# Reading a minibinder interface on a NifU domain, substitution by substitution

The target is a NIF system FeS cluster assembly NifU N-terminal domain-containing protein from the Microgenomates group, possibly a single domain of it.

Target sequence: MSDDLYREEILEHYKHPHNFGELSKATVTVREANASCGDLIELQLLVRSGTIVKAKFKGVGCALSLATASILTDDIQGKTVGEALRFDEQQVIALLGTEVSPMRRKCVLLPLRALDKALEKISK

Starting minibinder, 67 residues: SPEERLEELKFTLKQMRGYAEVMRKYEREFREARRNGEPLSPQKVEEYRALLRKFRELGVEARRLAQ

Predicted structure:
Amino acid sequence: MSDDLYREEILEHYKHPHNFGELSKATVTVREANASCGDLIELQLLVRSGTIVKAKFKGVGCALSLATASILTDDIQGKTVGEALRFDEQQVIALLGTEVSPMRRKCVLLPLRALDKALEKISK
Amino acid sequence: SPEERLEELKFTLKQMRGYAEVMRKYEREFREARRNGEPLSPQKVEEYRALLRKFRELGVEARRLAQ
């Protein structure tokens, strides 16, 4: 039952992603792609006083990539840049609440790579 | 059910519009590189080809759902 619930939640995030859209005044905008897969995420962050106040994303790709972006952008709002920089693959998989096959790991990693790139630009 | 097929068709068309939007961004970048006399990025060409493949796959699915 719990595994089915997590799958349904992932599908909901895919079909009705949270934080989908654009920020008119973003601190940073980044674009990341899985070159051979046709997946692409564009992530925008608004950062004030070292805290991620708002996150928005757009993209195309597989359900897992888009659902991960939706869930990740929910989780990082309210975190400091430092806290968000410590996010890794294991923490993202934990947020999804399901196992991720080696083949699907690139789908999960794409939004995380976009986050890392955005935070690096802020931190310089 | 016919209602499920219609919803699936609508979602497929929405995905296709997303792919088209992204592909237009790549096409603009390619035109700019051409104007500047620059070679196209092999990585971006590969990304574009993958987007085109996905777009075509969705087109086939949309036609199937519309029948």

On the target, the site spans strand residues R31, A33, G38, D39, L40, E42, K58 and V60, helical residues Y14, K15 and A35 to C37, and loop residue G61. The binder meets it with helices 1 and 2. All structures and binding effects here are computed estimates that only experiments could confirm.

Each trial makes substitutions in the incumbent, the best design so far, and is judged against it.

## Trial 1

Problem: Binder K54, on helix 2, grazes target C37 and G38. What does reversing its charge with K54E do?

Solution: Predicted affinity decreases, and the model cannot place the variant reliably. This part of the target may disfavor a negative charge, though the lysine's faint contacts explain little. K54 stays.

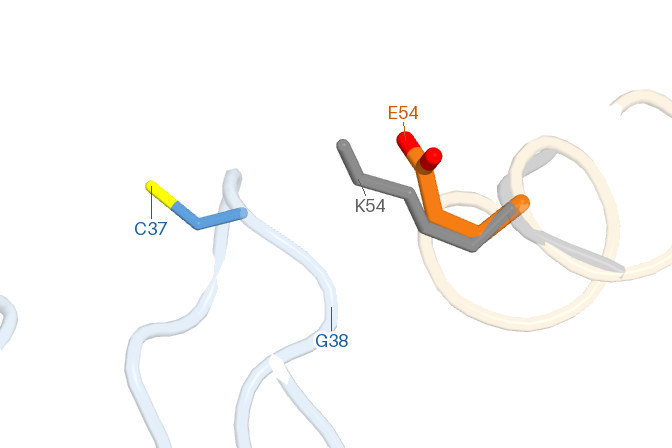
K54E beside target C37 and G38, laid onto the earlier pose, with the old side chain gray, the new one orange and target residues blue. Dashes in these pictures mark polar contacts in a single prediction; the text follows the consensus of the predictions, so the two can differ.

## Trial 2

Problem: On binder helix 2, K44 sits near the like charge of target R31, and E46 brushes target A35 and S36. How does K44I/E46Y fare?

Solution: It comes out behind in the prediction, with no dependable binding geometry, and is dropped. Any relief of charge repulsion may be outweighed by a bulky tyrosine, but the two effects cannot be separated.

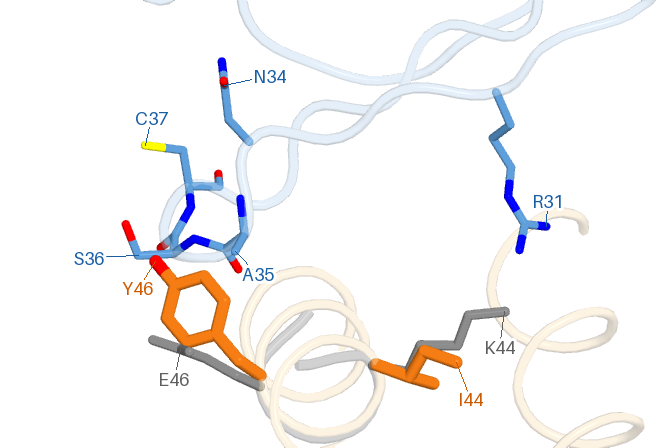
K44I/E46Y laid onto the earlier pose, near target R31 and N34 to C37.

## Trial 3

Problem: What happens when E46A alone trims the helix 2 glutamate that skims target A35 and S36?

Solution: Predicted affinity is essentially unchanged. The alanine retains a light touch on target A35, suggesting that the carboxylate contributes little. The starting design remains the incumbent.

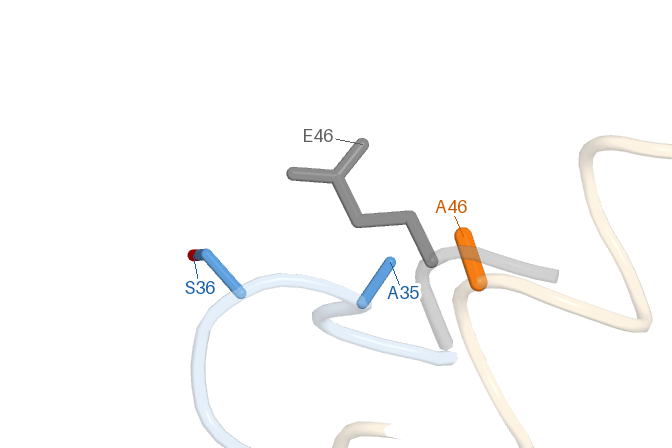
E46A with target A35 and S36.

## Trial 4

Problem: Binder K10, on helix 1, has no persistent target partner, while A50, on helix 2, rests against target S36. What follows from K10E/A50G?

Solution: The variant is more likely to bind, by the model, and becomes the incumbent. E10 also lacks a partner, and G50 lightly meets target A35 and G38. Losing a methyl group might let the helix settle closer, or the altered charge might help; neither substitution is isolated.

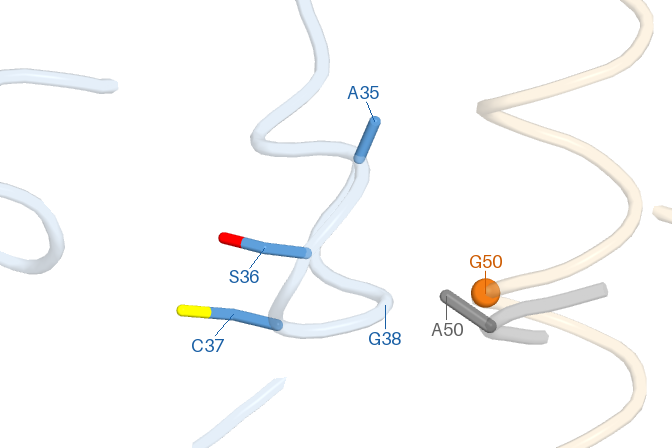
A50G with target A35, S36, C37 and G38.

## Trial 5

Problem: In the new incumbent, binder E46 lies against target A35. Does E46A act differently in this setting?

Solution: The two designs are about level in silico. Alanine only grazes target A35, so the glutamate's fuller contact appears dispensable. The incumbent stands.

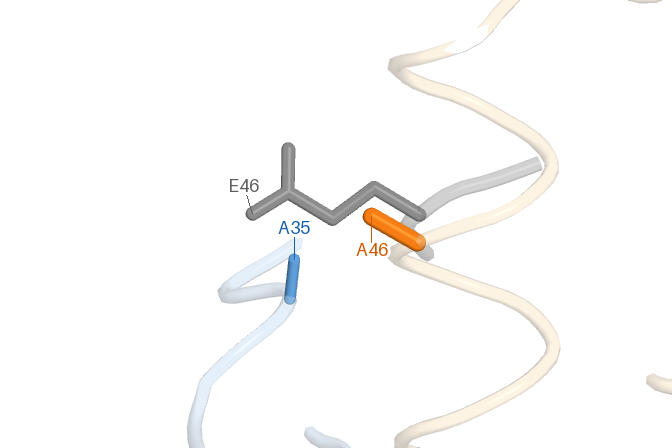
E46A beside target A35.

## Trial 6

Problem: On binder helix 1, Y19 hydrogen-bonds to the backbone of target G38 and G61 and leans on V60. Binder Y26 lies against target L40. What is the effect of Y19L/Y26W?

Solution: The pair underperforms badly in silico, loses a well-defined pose and is discarded. Leucine has no hydroxyl for those hydrogen bonds, and tryptophan may crowd target L40. Either could be responsible.

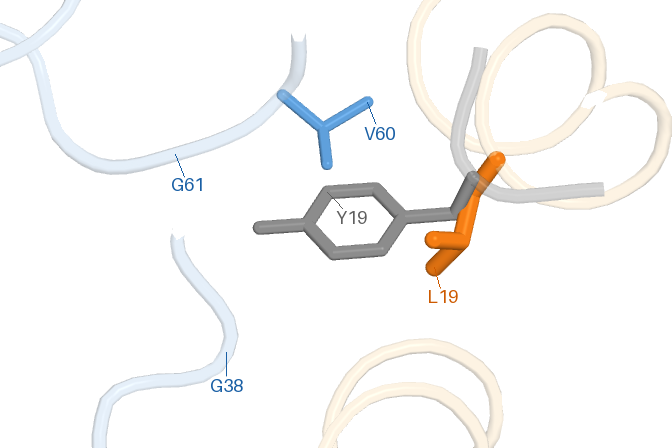
Y19L laid onto the earlier pose, with target G38, V60 and G61.

## Trial 7

Problem: Binder E29, on helix 1, forms a salt bridge with target R31. How does the smaller, nonpolar side chain of E29V compare?

Solution: By the model, the variant is less likely to bind, and its placement is uncertain. Valine cannot pair with arginine and is a poorer helix former, both plausible costs. E29 is retained.

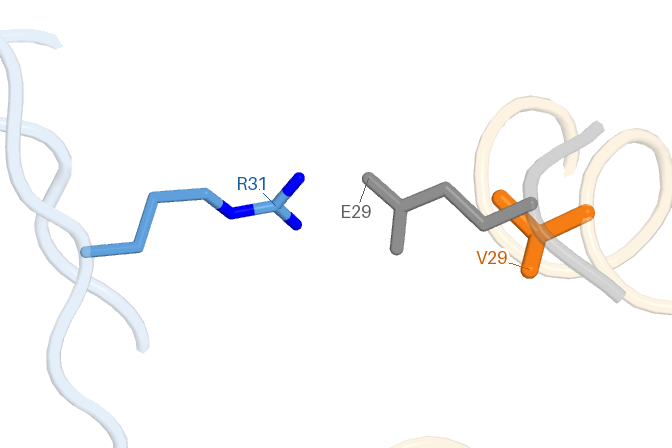
E29V with target R31.

## Trial 8

Problem: On binder helix 2, E46 contacts target A35, and L51 sits against target G38. What does E46A/L51F bring?

Solution: Predicted affinity increases greatly, and both substitutions enter the incumbent. F51 spreads across target G38, L40 and V60, while A46 just brushes A35. Binder R53 also gains a hydrogen bond to the backbone of target A35.

Since E46A alone made no clear difference in trial 5, L51F is the likely driver. Glycine leaves a strand's surface exposed, so a flat ring can plausibly lie over it and reach the nonpolar side chains nearby.

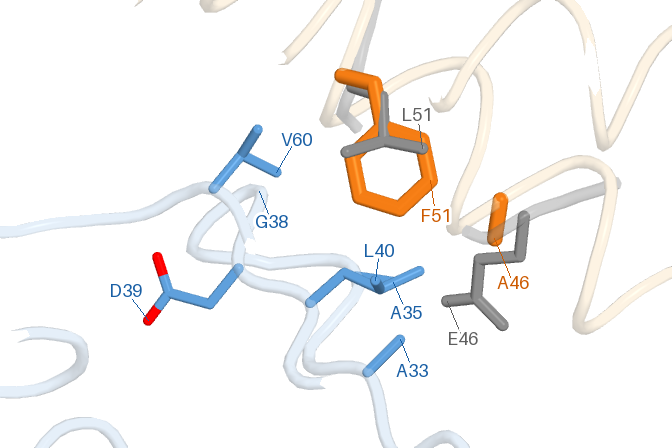
E46A/L51F with target A33, A35, G38, D39, L40 and V60.

## Trial 9

Problem: Binder Y19 hydrogen-bonds to the backbone of target G38 and contacts V60, while binder E29 pairs with target R31. What happens when Y19R/E29K makes both helix 1 positions positive?

Solution: The variant comes out far behind in the prediction, with no trustworthy pose, and is set aside. Lysine would repel its former partner, and a flexible arginine probably cannot fit as the tyrosine ring does. Their shares of the loss are unknown.

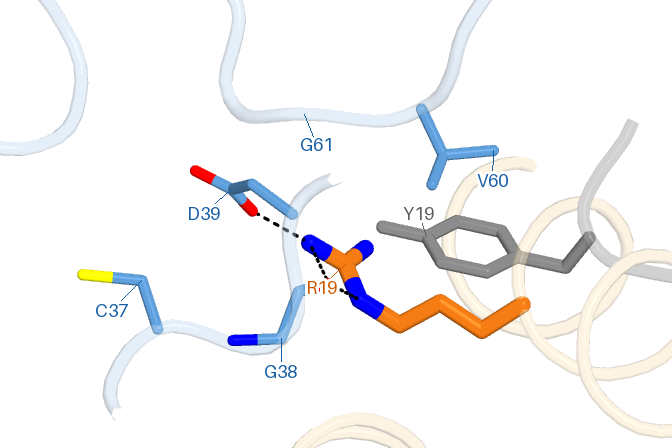
Y19R with target C37, G38, D39, V60 and G61.

## Trial 10

Problem: Binder E8, on helix 1, makes no lasting target contact, and E47, on helix 2, lies along target A33 and A35. Where does E8Y/E47M land?

Solution: Predicted affinity decreases sharply, and the model finds no settled arrangement. Position 47 is the likelier cause because it is in the interface, but E8Y is not excluded. Both glutamates stay.

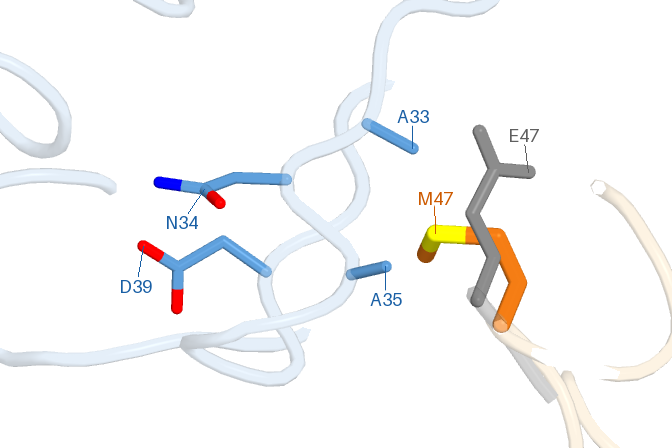
E47M with target A33, N34, A35 and D39.

## Trial 11

Problem: On binder helix 1, F11 nestles against target Y14 and K15, and E21 forms a salt bridge with target K58. How does F11Y/E21F perform?

Solution: It is much less likely to bind, by the model, and is not kept. Y11 preserves both contacts and adds a hydrogen bond to the backbone of target Y14. However, F21 finds no regular partner, and binder R53 loses its bond to target A35. The missing salt bridge is a plausible cause, and a new hydrogen bond evidently does not guarantee a gain.

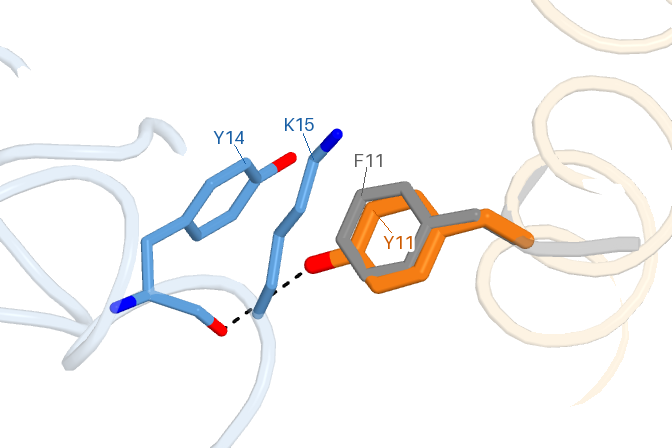
F11Y with target Y14 and K15.

## Trial 12

Problem: Binder E47 rests on target A33 and A35. What does the lone charge reversal E47R do to this part of helix 2?

Solution: The variant underperforms by a wide margin in silico and cannot be positioned reliably, so E47 stays. Arginine may be too long here, or repelled by nearby target R31. Given the loss with methionine in trial 10, glutamate's negative charge may matter, although it forms no identified salt bridge.

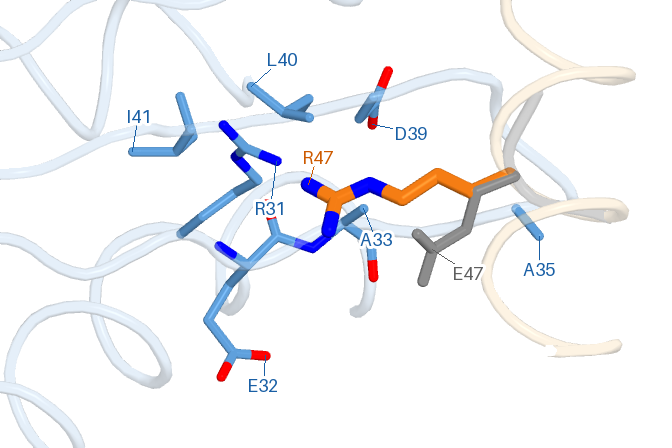
E47R laid onto the earlier pose, with target R31 to A33, A35 and D39 to I41.

## Trial 13

Problem: Binder Y19 joins a hydrogen bond to the backbone of target G38 with contact against V60. What comes of Y19A by itself?

Solution: Predicted affinity decreases steeply, leaving the complex ill-defined, and the tyrosine is kept. This single substitution isolates the position. Alanine, leucine and arginine all lack tyrosine's rigid ring tipped with a hydroxyl, a combination that seems to anchor helix 1.

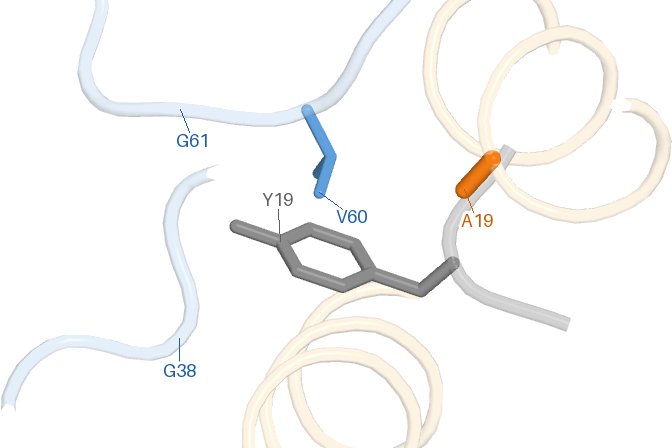
Y19A with target G38, V60 and G61.

## Trial 14

Problem: Binder Q15, on helix 1, only skims target Y14 in the incumbent. How does Q15I compare?

Solution: It comes out well behind in the prediction and is dropped. Isoleucine touches target Y14 just as lightly, while the distant bond from binder R53 to target A35 disappears. Local contacts do not explain so large a loss. Glutamine does hydrogen-bond to target Y14 in the starting design, so its polar tip may matter.

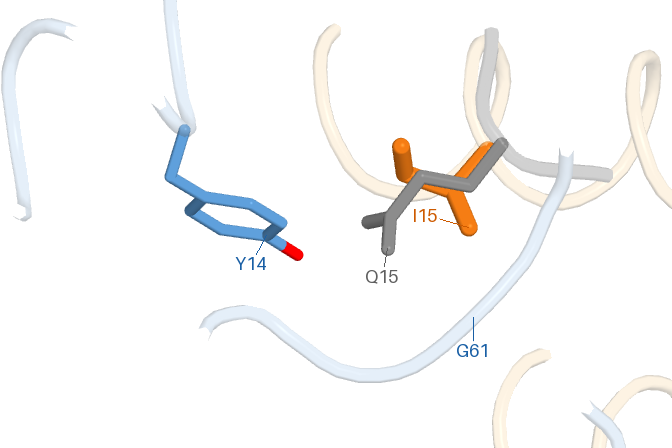
Q15I with target Y14 and G61.

## Trial 15

Problem: On binder helix 2, G50 brushes target A35 and G38, and K54 grazes target C37 and G38. What results from G50L/K54T?

Solution: The model rates this variant far less likely to bind and gives it no reliable placement. Leucine may be too large where the helix passes close to the target. Replacing K54 was also costly in trial 1, so threonine may contribute. Neither substitution is kept.

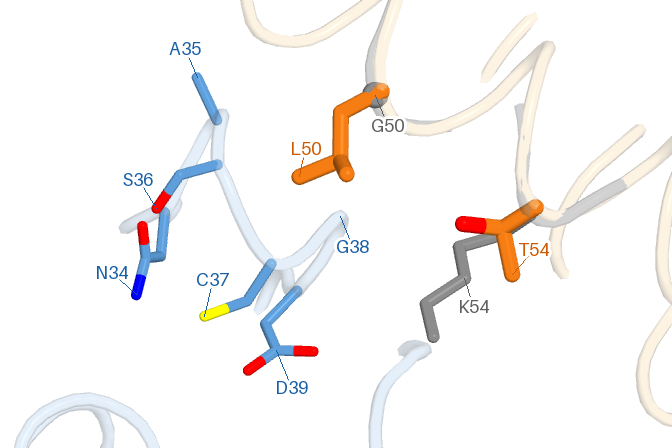
G50L/K54T laid onto the earlier pose, with target N34 to D39.

## Trial 16

Problem: Binder E8 has no consistent target partner, whereas F51 covers target G38, L40 and V60. What does E8R/F51L do?

Solution: There is a large decrease in predicted affinity, so the incumbent holds. R8 remains unengaged, and L51 reaches the same target residues only faintly. This fits the inference from trial 8 that the ring fills the patch better, although E8R could share in the loss.

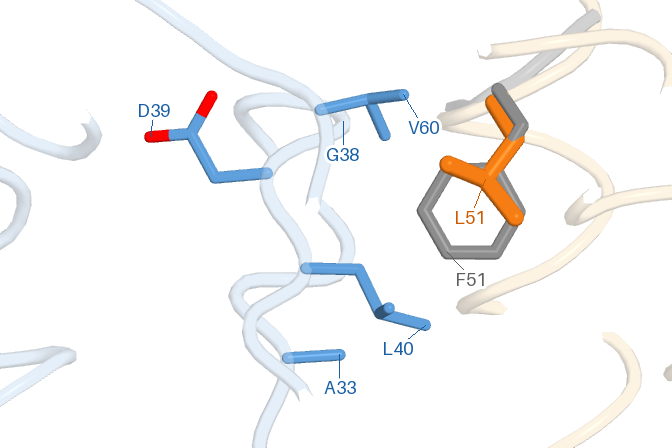
F51L with target A33, G38, D39, L40 and V60.

## Trial 17

Problem: Binder F30, on helix 1, has no sustained contact with the target. What is the effect of F30M?

Solution: The variant outperforms the incumbent in silico and replaces it. Methionine makes no regular target contact either, so the interface offers no explanation. A more flexible side chain might adjust how the binder's own helices fit together.

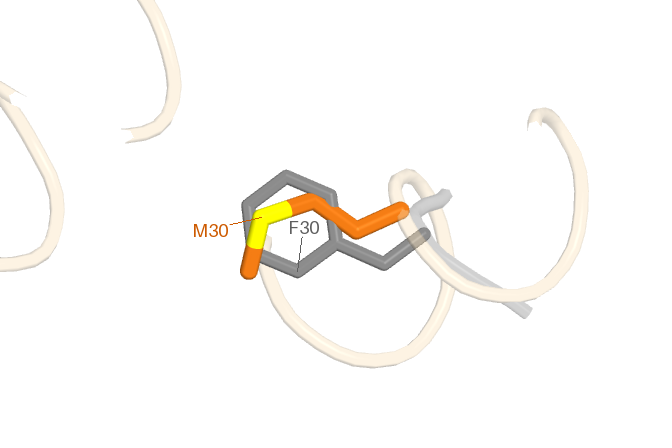
F30M, with no target residue close enough to be drawn.

## Trial 18

Problem: Binder F11 presses against target Y14 and K15. What happens when F11L exchanges this helix 1 ring for an aliphatic side chain?

Solution: Predicted affinity holds roughly steady. Leucine keeps the contact with target K15 but loses Y14, suggesting that an aromatic ring is optional here. The incumbent keeps F11.

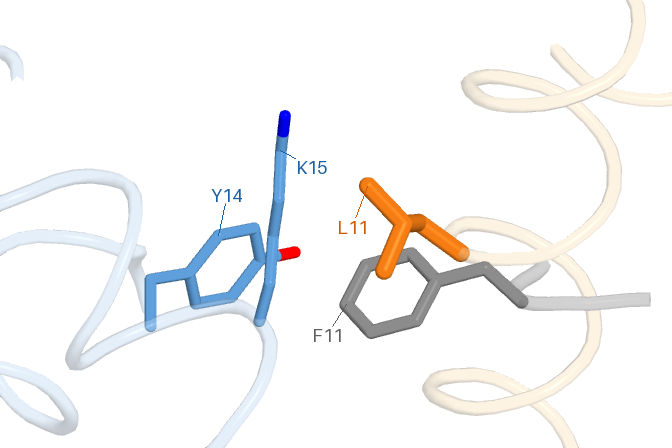
F11L with target Y14 and K15.

## The resulting design

The best design is the incumbent from trial 17, carrying K10E/F30M/E46A/A50G/L51F. It comes out far ahead of the start in the prediction, and its interface is modelled with confidence.

Final sequence: SPEERLEELEFTLKQMRGYAEVMRKYEREMREARRNGEPLSPQKVAEYRGFLRKFRELGVEARRLAQ

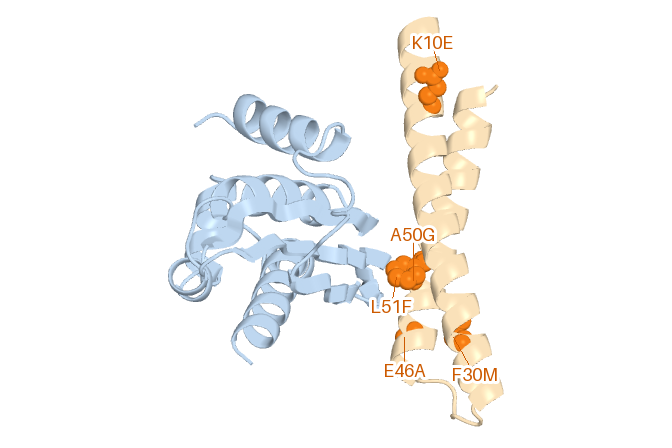
The whole final complex, with the target pale blue, the binder pale orange and side chains that differ from the start as orange spheres.

## What this target wants

The predictions favor aromatic coverage of the patch around target G38, L40 and V60. Binder F51 spans it, and binder Y19 contacts V60 while hydrogen-bonding to the backbone of target G38 and G61. Binder V22 and Y26 add nonpolar contact, though neither is tested alone.

Around that core, they favor complementary charges: binder E29 with target R31, and, with less direct evidence, binder E21 with target K58. Binder K25 pairs with target E42, and binder R53 bonds to the target backbone, at S36 in the final model. Neither is varied.

The model also prefers binder Q15 near target Y14, E47 along target A33 and A35, and K54 near target C37. A small residue appears to suit binder position 50. There is more freedom at position 11, which accepts phenylalanine or leucine, and at 46, which accepts glutamate or alanine. Methionine is favored over phenylalanine at 30, away from the target.

The predictions argue against removing binder Y19, shrinking F51, breaking the salt bridges at E21 or E29, reversing the charge at 47 or 54, or putting isoleucine at 15. Bulk at 46 or 50 is also suspect, on the weaker evidence of paired substitutions.